The binder covers a patch of strands and adjoining loops on a HigB family toxin, from a type II toxin-antitoxin system of an unclassified Bradyrhizobium. The patch mixes charged and polar side chains with aliphatic ones, and the binder is a nanobody of 118 residues.

Target sequence: MRIHGHGLMQKFWTNFPDAEKSLRAWFYEAKAASWNMPAELKAHYRHASILKRGRAVFNICGNKYRLVVHINYDAGIVLIGWLGTHADYDNISAEQI

Starting nanobody: QVQLVESGGGLVQPGGSLRLSCVASGFTFSPYTINWFRQAPGKEREFVAGVQLDVDLTYYADSVKGRFTVSRDDAKNTVYLQMNSLKPEDTGVYYCKRGDDSRGPALWGQGTQVTVSS

Folding the sequences together gives this model.
């Protein structure tokens, strides 16, 4: 996949340094992946949540952080839309981001 | 009753411009993703450009970056593809598609022919 919004990751781990290794691992795995449909993403990341309208939610550092992305499966593009703690995630609507 | 209709195709000289339209009827295409594809004779259909309307995010294939622009008119339920600096390699049938996370049949338009030739 082609990844956009990379600056959000860098900004996030500046404030949460323990996230850096896990976010870098996710980035390289997603960049090397070719997800053509939500089922392929879910097979790769079994604990990811598939949301409507091309959104997906990943767990980072176990249950500590949430990564929300927008995916255009037709274009092979992932846009990083939101990063935060699981507590912050409980206060947003990921389908609205 | 739900459909997408493309228009604005035609014959143009190299270096010319065209604007394609994709009109949705039977649904409001915000908050959907609308993708443009093209297909040259004997080739597979390829992604060209798209927009995720609810977050106003646009995407372009590398072969069209800087030349093509996606725009929208929400009042007309329409997405546009502005194609500038056209090349013979841009020749093909252009389709719009309602892209979503659905695993069911995609919603496609009928296509509009674009021919770039001297």
């Amino acid at each position: 996949m082609r990844i956009h919004g990379h600056g959000l990751m860098q900004k996030f781990w500046t404030n949460f340094p323990d996230a850096e290794k896990s976010l870098r691992a996710w980035f390289y795995e997603a960049k090397a992946a070719s997800w053509n449909m939500p089922a392929e993403l879910k097979a790769h990341y079994r604990h990811a949540s598939i949301l409507k309208r091309g959104r997906a939610v990943f767990n980072i550092c176990g249950n500590k952080y949430r990564l929300v992305v927008h995916i255009n499966y037709d274009a092979g593009i992932v846009l990083i839309g939101w990063l935060g703690t699981h507590a912050d995630y409980d206060n947003i609507s990921a389908e609205q981001i | 009753q739900v459909q997408l209709v493309e228009s604005g195709g035609g014959l143009v000289q190299p270096g010319g411009s065209l604007r394609l339209s994709c009109v949705a009827s039977g649904f409001t295409f915000s908050p959907y993703t609308i993708n443009w594809f093209r297909q040259a004779p004997g080739k597979e259909r390829e992604f060209v450009a798209g927009v995720q309307l609810d977050v106003d995010l646009t995407y372009y294939a590398d072969s069209v970056k800087g030349r093509f622009t996606v725009s929208r008119d929400d009042a007309k339920n329409t997405v546009y593809l502005q194609m500038n600096s056209l090349k013979p390699e841009d020749t093909g049938v252009y389709y719009c598609k309602r892209g979503d996370d659905s695993r069911g049949p995609a919603l496609w338009g009928q296509g509009t022919q674009v021919t770039v030739s001297s």

Numbering runs sequentially along each chain, without an antibody scheme. All structures and binding effects here are computed, not measured, and may be mistaken. Each step places a substitution in the nanobody and compares it with the baseline, the best design so far.

The first step is Lys97Arg in CDR3, where the lysine lies against target Asp74 and forms a salt bridge with it. Built into the baseline, the substitution is predicted to preserve binding. Arginine keeps both the packing and the bridge, so either long, positive side chain seems to serve. Lysine stays.

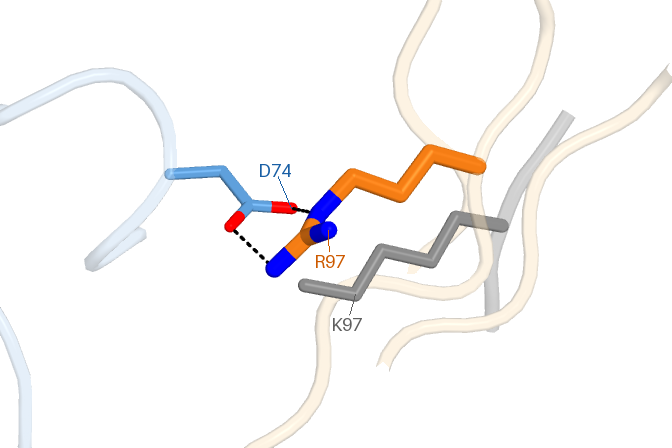
Lys97Arg beside target Asp74, with the old side chain gray, the new one orange and target residues blue. In every panel, a dashed line is a polar contact in that particular model; the text counts only contacts that most of the models share.

Asp101Asn removes the charge from a CDR3 residue that rests against target Lys52. After this change, the binder is expected to match the baseline in affinity. The asparagine sits against target Gly54 instead, and the acid appears to contribute little. The baseline is unchanged.

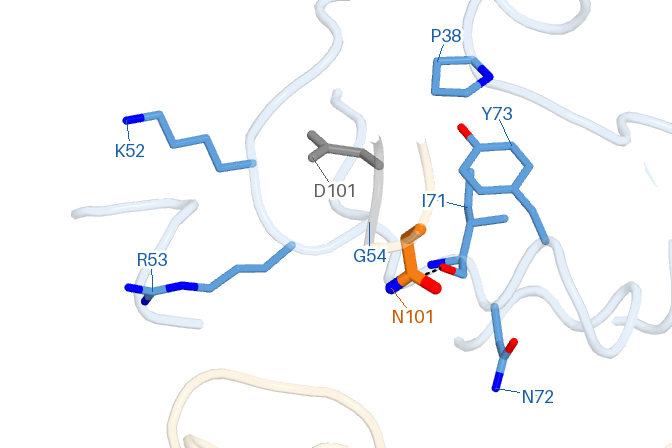
Asp101Asn with target Lys52, Arg53 and Gly54.

Asn35Arg alters a CDR1 residue that hydrogen bonds to target Asn72 and Asp74 and packs against the latter. The predicted call is worse. The variant has no reliable placement on the target. Although arginine could pair with an acid, it probably cannot reproduce the short-range bonds of the compact amide. Asparagine stays.

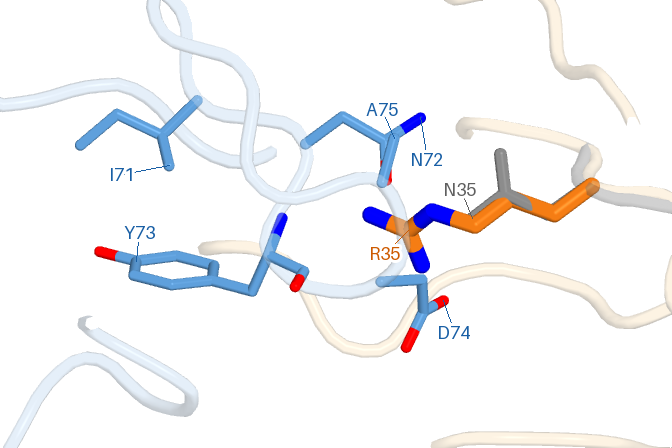
Asn35Arg laid onto the earlier pose, near target Asn72 and Asp74.

Gly104Asp adds an acid at a CDR3 position with no consistent target contact. Modelled binding holds level with the baseline. The aspartate finds no lasting partner either, which likely explains the indifference, and it is not kept.

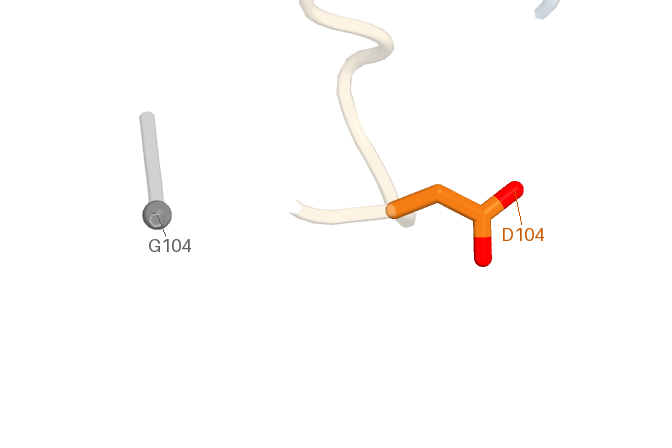
Gly104Asp with the old binder laid onto the new pose and no target residue close enough to draw.

Lys97Ser shortens and neutralizes the side chain that bridges to target Asp74. The binder is predicted to lose affinity relative to the baseline, and its pose becomes uncertain. Since arginine is tolerated and serine is not, the position seems to need a positive charge with enough reach to meet the acid. Lysine remains.

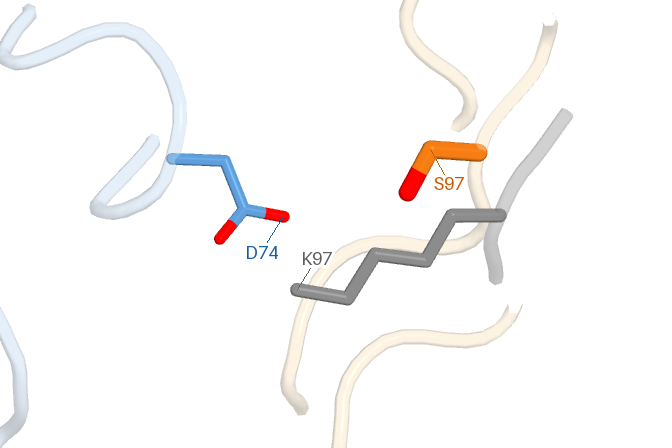
Lys97Ser beside target Asp74.

Thr33Val swaps a hydroxyl for a methyl group in CDR1, where the threonine only grazes target Asn72. The computed call is no difference. That result carries doubt, because the variant cannot be placed with confidence, and it says little about the role of the hydroxyl. Threonine stays.

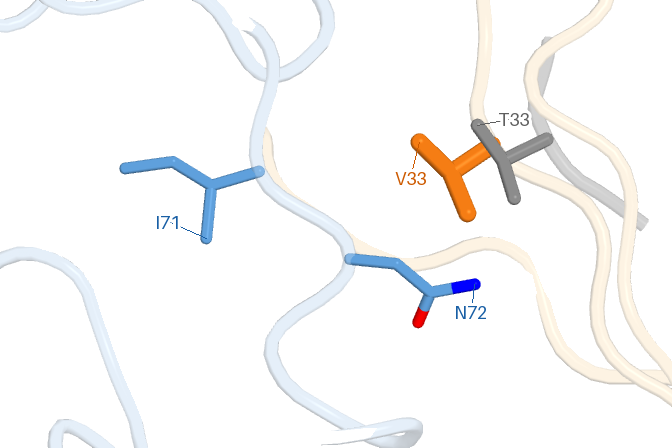
Thr33Val near target Ile71 and Asn72.

Asn35His puts a ring in place of the amide that bonds to target Asn72 and Asp74. In the baseline, this substitution is predicted to loosen binding, and no dependable pose emerges. Histidine can donate and accept hydrogen bonds, but its bulkier ring presumably presents them in an unsuitable geometry. It is dropped.

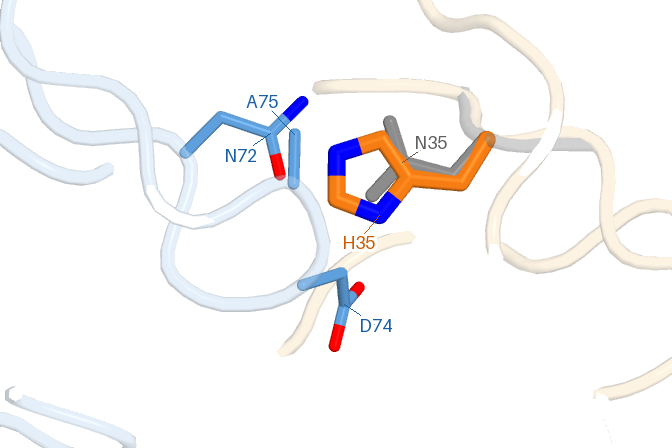
Asn35His laid onto the earlier pose, with target Asn72, Asp74 and Ala75.

Gln52Gly removes the side chain of a CDR2 residue that hydrogen bonds to the backbone of target Arg53. Expected affinity falls below that of the baseline. The binding arrangement is no longer well defined, perhaps because glycine both gives up the bond and makes the loop more flexible. Glutamine is retained.

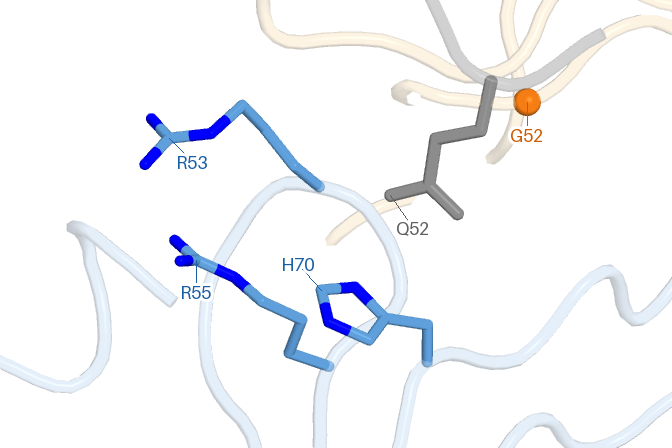
Gln52Gly with target Arg53, Arg55 and His70.

Pro31Tyr brings an aromatic ring to CDR1, where proline leans on target Arg53. The prediction is no difference. Tyrosine leans on the same arginine, apparently exchanging one contact for an equivalent one, and proline stays.

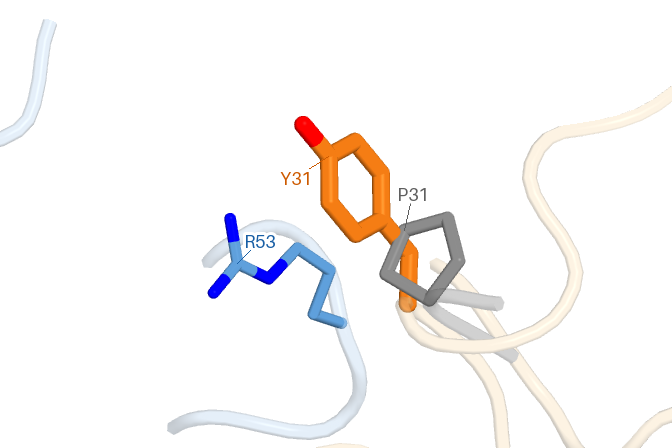
Pro31Tyr beside target Arg53.

Asp101Thr replaces the acid next to target Lys52 with a small, branched alcohol. The substitution is predicted to maintain baseline binding. Threonine meets target Tyr73, while binder Asp54 loses its salt bridge to target Arg55 and binder Lys65 no longer sits near the like charge of target Arg2. These shifts may offset one another, and the baseline stands.

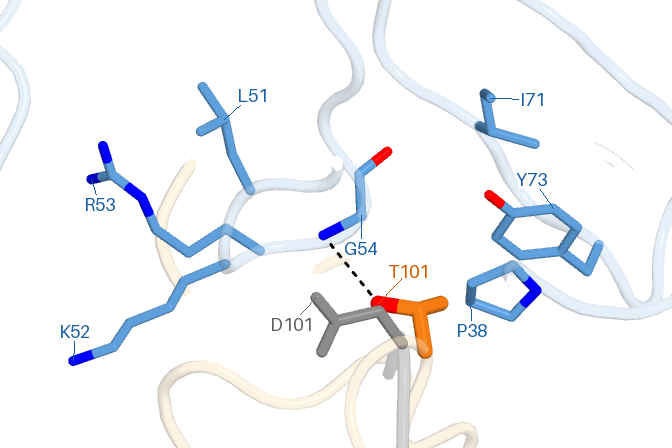
Asp101Thr among target Lys52, Arg53, Gly54 and Tyr73.

Asp101Ile makes the same neighbor of target Lys52 hydrophobic. Computed affinity is on a par with the baseline. Isoleucine has no persistent contact, and binder Pro31 comes away from target Arg53, suggesting that neither original contact bears much load. The substitution is set aside.

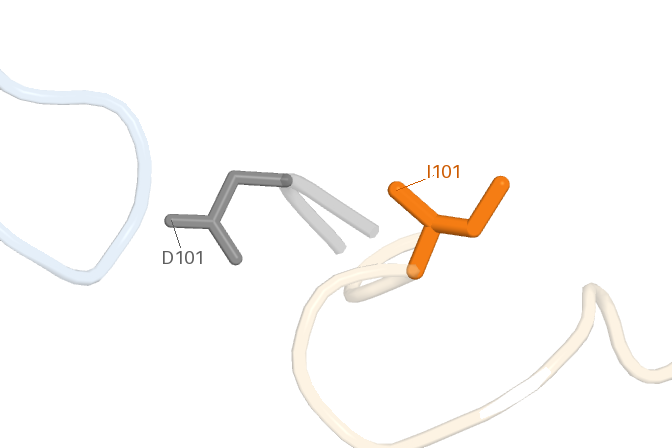
Asp101Ile with the old binder laid onto the new pose and no target residue within drawing range.

Asp54Trp exchanges the CDR2 acid that forms a salt bridge with target Arg55 for a large aromatic group. The modelled call is worse, with no trustworthy pose. Lost charge pairing and added bulk are both plausible causes, and this step cannot separate them. Aspartate stays.

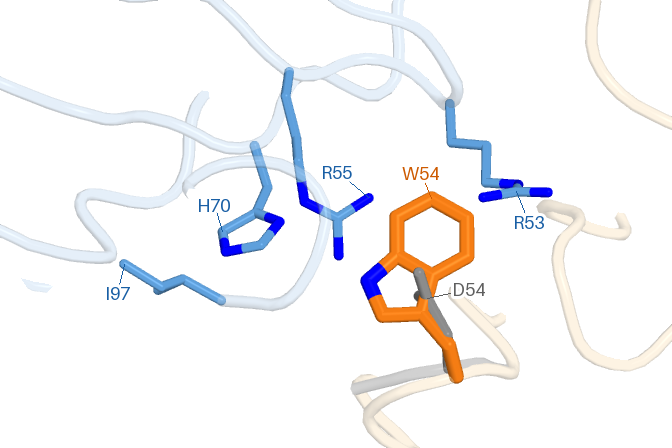
Asp54Trp laid onto the earlier pose, near target Arg53, Arg55, His70 and Ile97.

Arg103Tyr changes a CDR3 residue that has no regular partner on the target. Binding is predicted to stay about where it is in the baseline. The tyrosine reaches target Ile50, but the contacts do not show why this brings no benefit. It is not adopted.

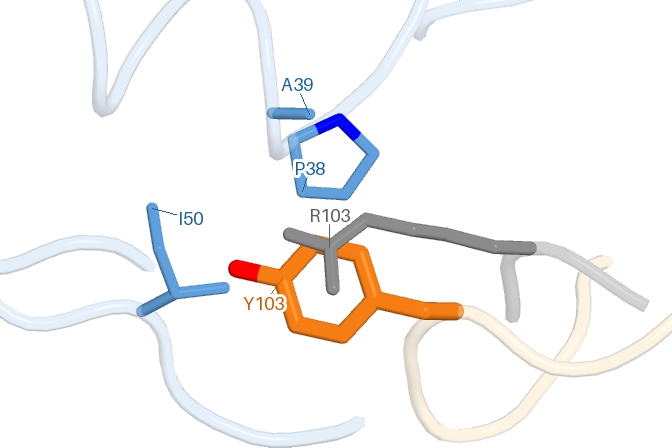
Arg103Tyr near target Pro38, Ala39 and Ile50.

Leu57Tyr enlarges a CDR2 residue that packs against target Leu79. With it, the binder is predicted to show a large gain in affinity over the baseline. Tyrosine keeps the Leu79 contact and also reaches target His4, lying against it and forming a hydrogen bond. A ring tipped with a hydroxyl likely suits these neighboring strand residues, one nonpolar and one polar. This design becomes the baseline.

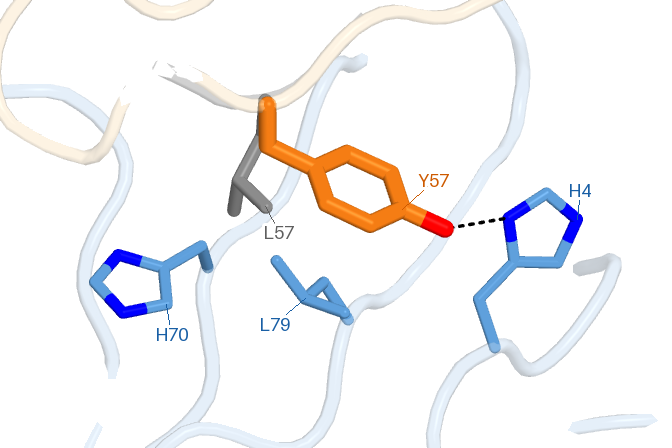
Leu57Tyr with target His4, His70 and Leu79.

Asp100Tyr, made in the Tyr57 baseline, replaces a CDR3 acid that lacks any stable target contact. The predicted call is worse. Tyrosine touches target Met37, binder Gln52 regains the bond to the Arg53 backbone seen in the starting design, and binder Asp54 packs against that target arginine. These added contacts do not explain the loss, though the aspartate may help shape its loop. It stays.

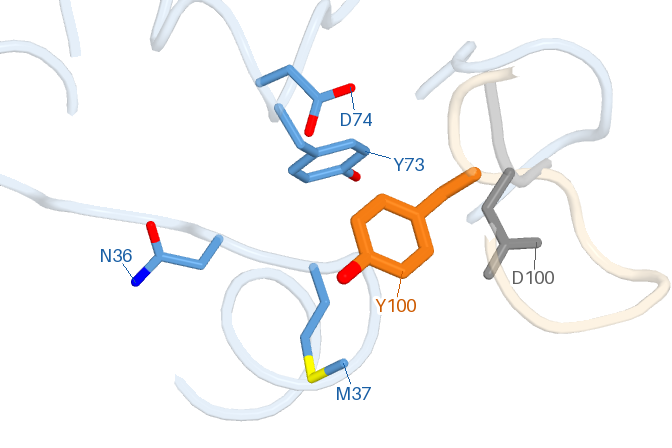
Asp100Tyr near target Asn36, Met37, Tyr73 and Asp74.

Asn35Ala cuts the partner of target Asn72 and Asp74 back to a methyl group. The substitution is predicted to weaken binding severely against the baseline, and the pose is unresolved. Alanine can hardly crowd the site, so the likely cost is the loss of the amide's hydrogen bonds. It is discarded.

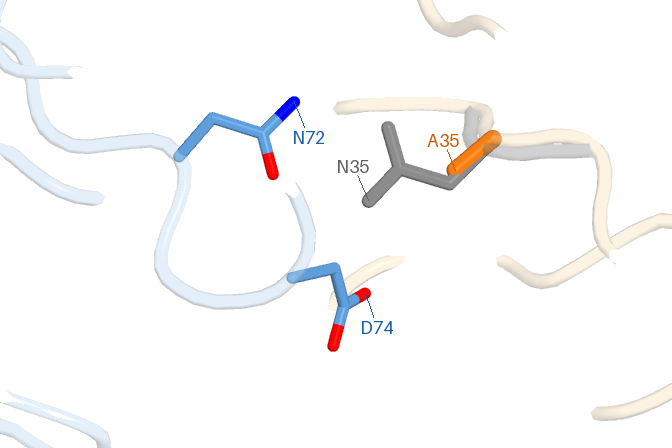
Asn35Ala laid onto the earlier pose, beside target Asn72 and Asp74.

Asn35His is tried again, now alongside Tyr57, in place of the amide that holds target Asn72 and Asp74. Expected affinity drops far below the baseline, again without a credible pose. Larger and smaller replacements all fare poorly here, which points to a need for both the size and the bonding pattern of asparagine. It remains.

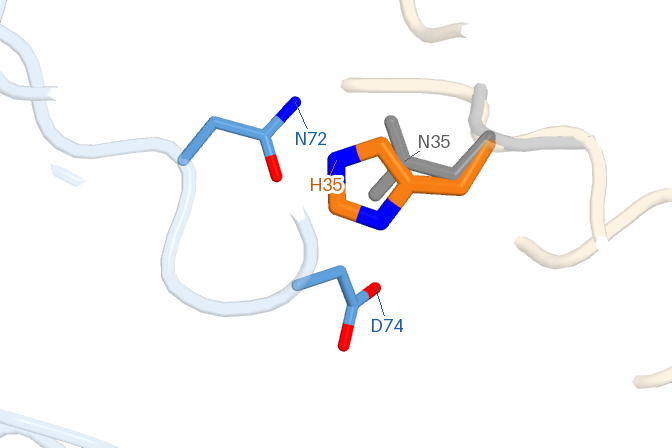
Asn35His in the Tyr57 design, laid onto the earlier pose near target Asn72 and Asp74.

Val55Ile lengthens a CDR2 side chain that, in the current baseline, only brushes target Arg55, His70 and Ile97. The computed call is better. Isoleucine settles against His70, its extra carbon probably closing a small gap while preserving the branched shape. The substitution joins Tyr57 in the baseline.

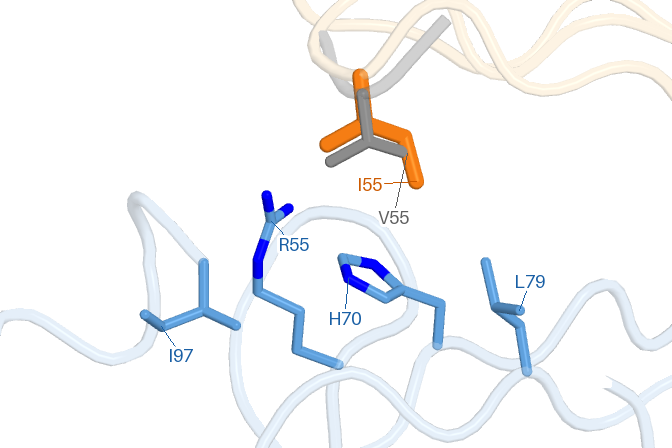
Val55Ile with target Arg55, His70, Leu79 and Ile97.

Asp101Tyr places a ring where the aspartate now makes only glancing contact with target Lys52 and Arg53. Predicted binding is essentially that of the baseline. Tyrosine packs against target Pro38 and Tyr73 and hydrogen bonds to target Asn72, while the backbone of binder Tyr60 gains a bond to target Arg2. The contacts leave the lack of gain unexplained, but every residue tried at this position gives a similar result. Aspartate stays.

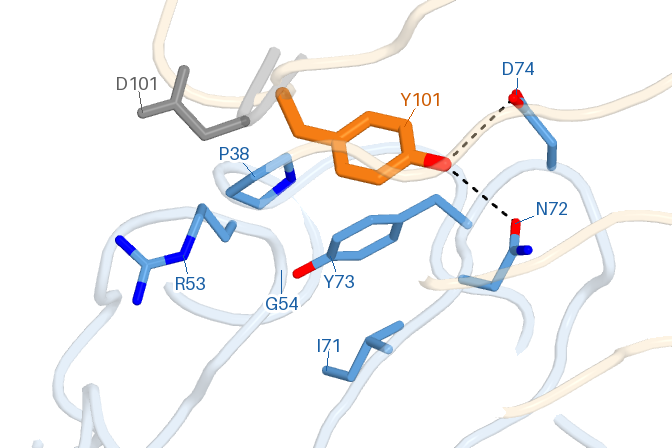
Asp101Tyr among target Pro38, Asn72, Tyr73 and Asp74.

The best design overall carries Val55Ile + Leu57Tyr. It is predicted to bind far better than the starting nanobody, and its modelled interface is confident.

Final sequence: QVQLVESGGGLVQPGGSLRLSCVASGFTFSPYTINWFRQAPGKEREFVAGVQLDIDYTYYADSVKGRFTVSRDDAKNTVYLQMNSLKPEDTGVYYCKRGDDSRGPALWGQGTQVTVSS

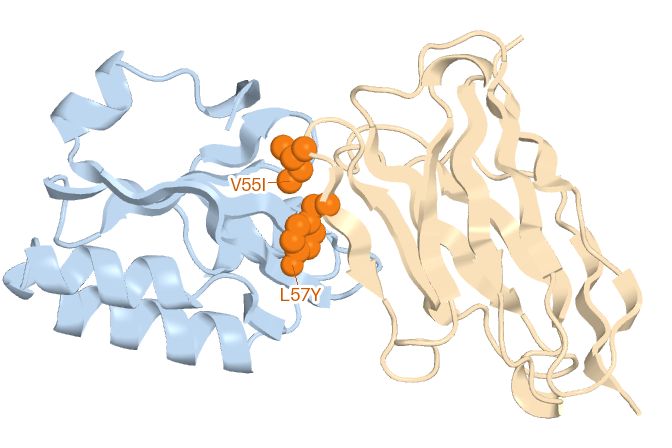
The final complex, with the target pale blue, the binder pale orange and the side chains of Ile55 and Tyr57 as orange spheres.

The predictions favor a binder that closely surrounds target Asp74. That takes the compact amide of binder Asn35, which also bonds to target Asn72, and a long positive side chain, lysine or arginine, at binder position 97. Framework residues Phe37 and Phe47 pack against the same acid, though neither is varied here.

On the target's strands, the predictions favor CDR2 side chains that fit snugly: tyrosine at 57 to span target His4 and Leu79, and isoleucine at 55 against target His70. They also favor keeping binder Gln52, which bonds to His70 in the final model, and binder Asp54, which pairs with target Arg53 and Arg55. Binder Tyr59, against target Asn72, Ala75 and Ile77, and binder Asp62, paired with target Arg2, add contacts whose importance is untested.

The changes to avoid, by these predictions, are replacing Asn35, stripping position 97 of its charge and reach, or putting glycine at 52, tryptophan at 54 or tyrosine at 100. Binder positions 31, 101, 103 and 104 tolerate the substitutions tried but offer no predicted gain, even when new contacts appear.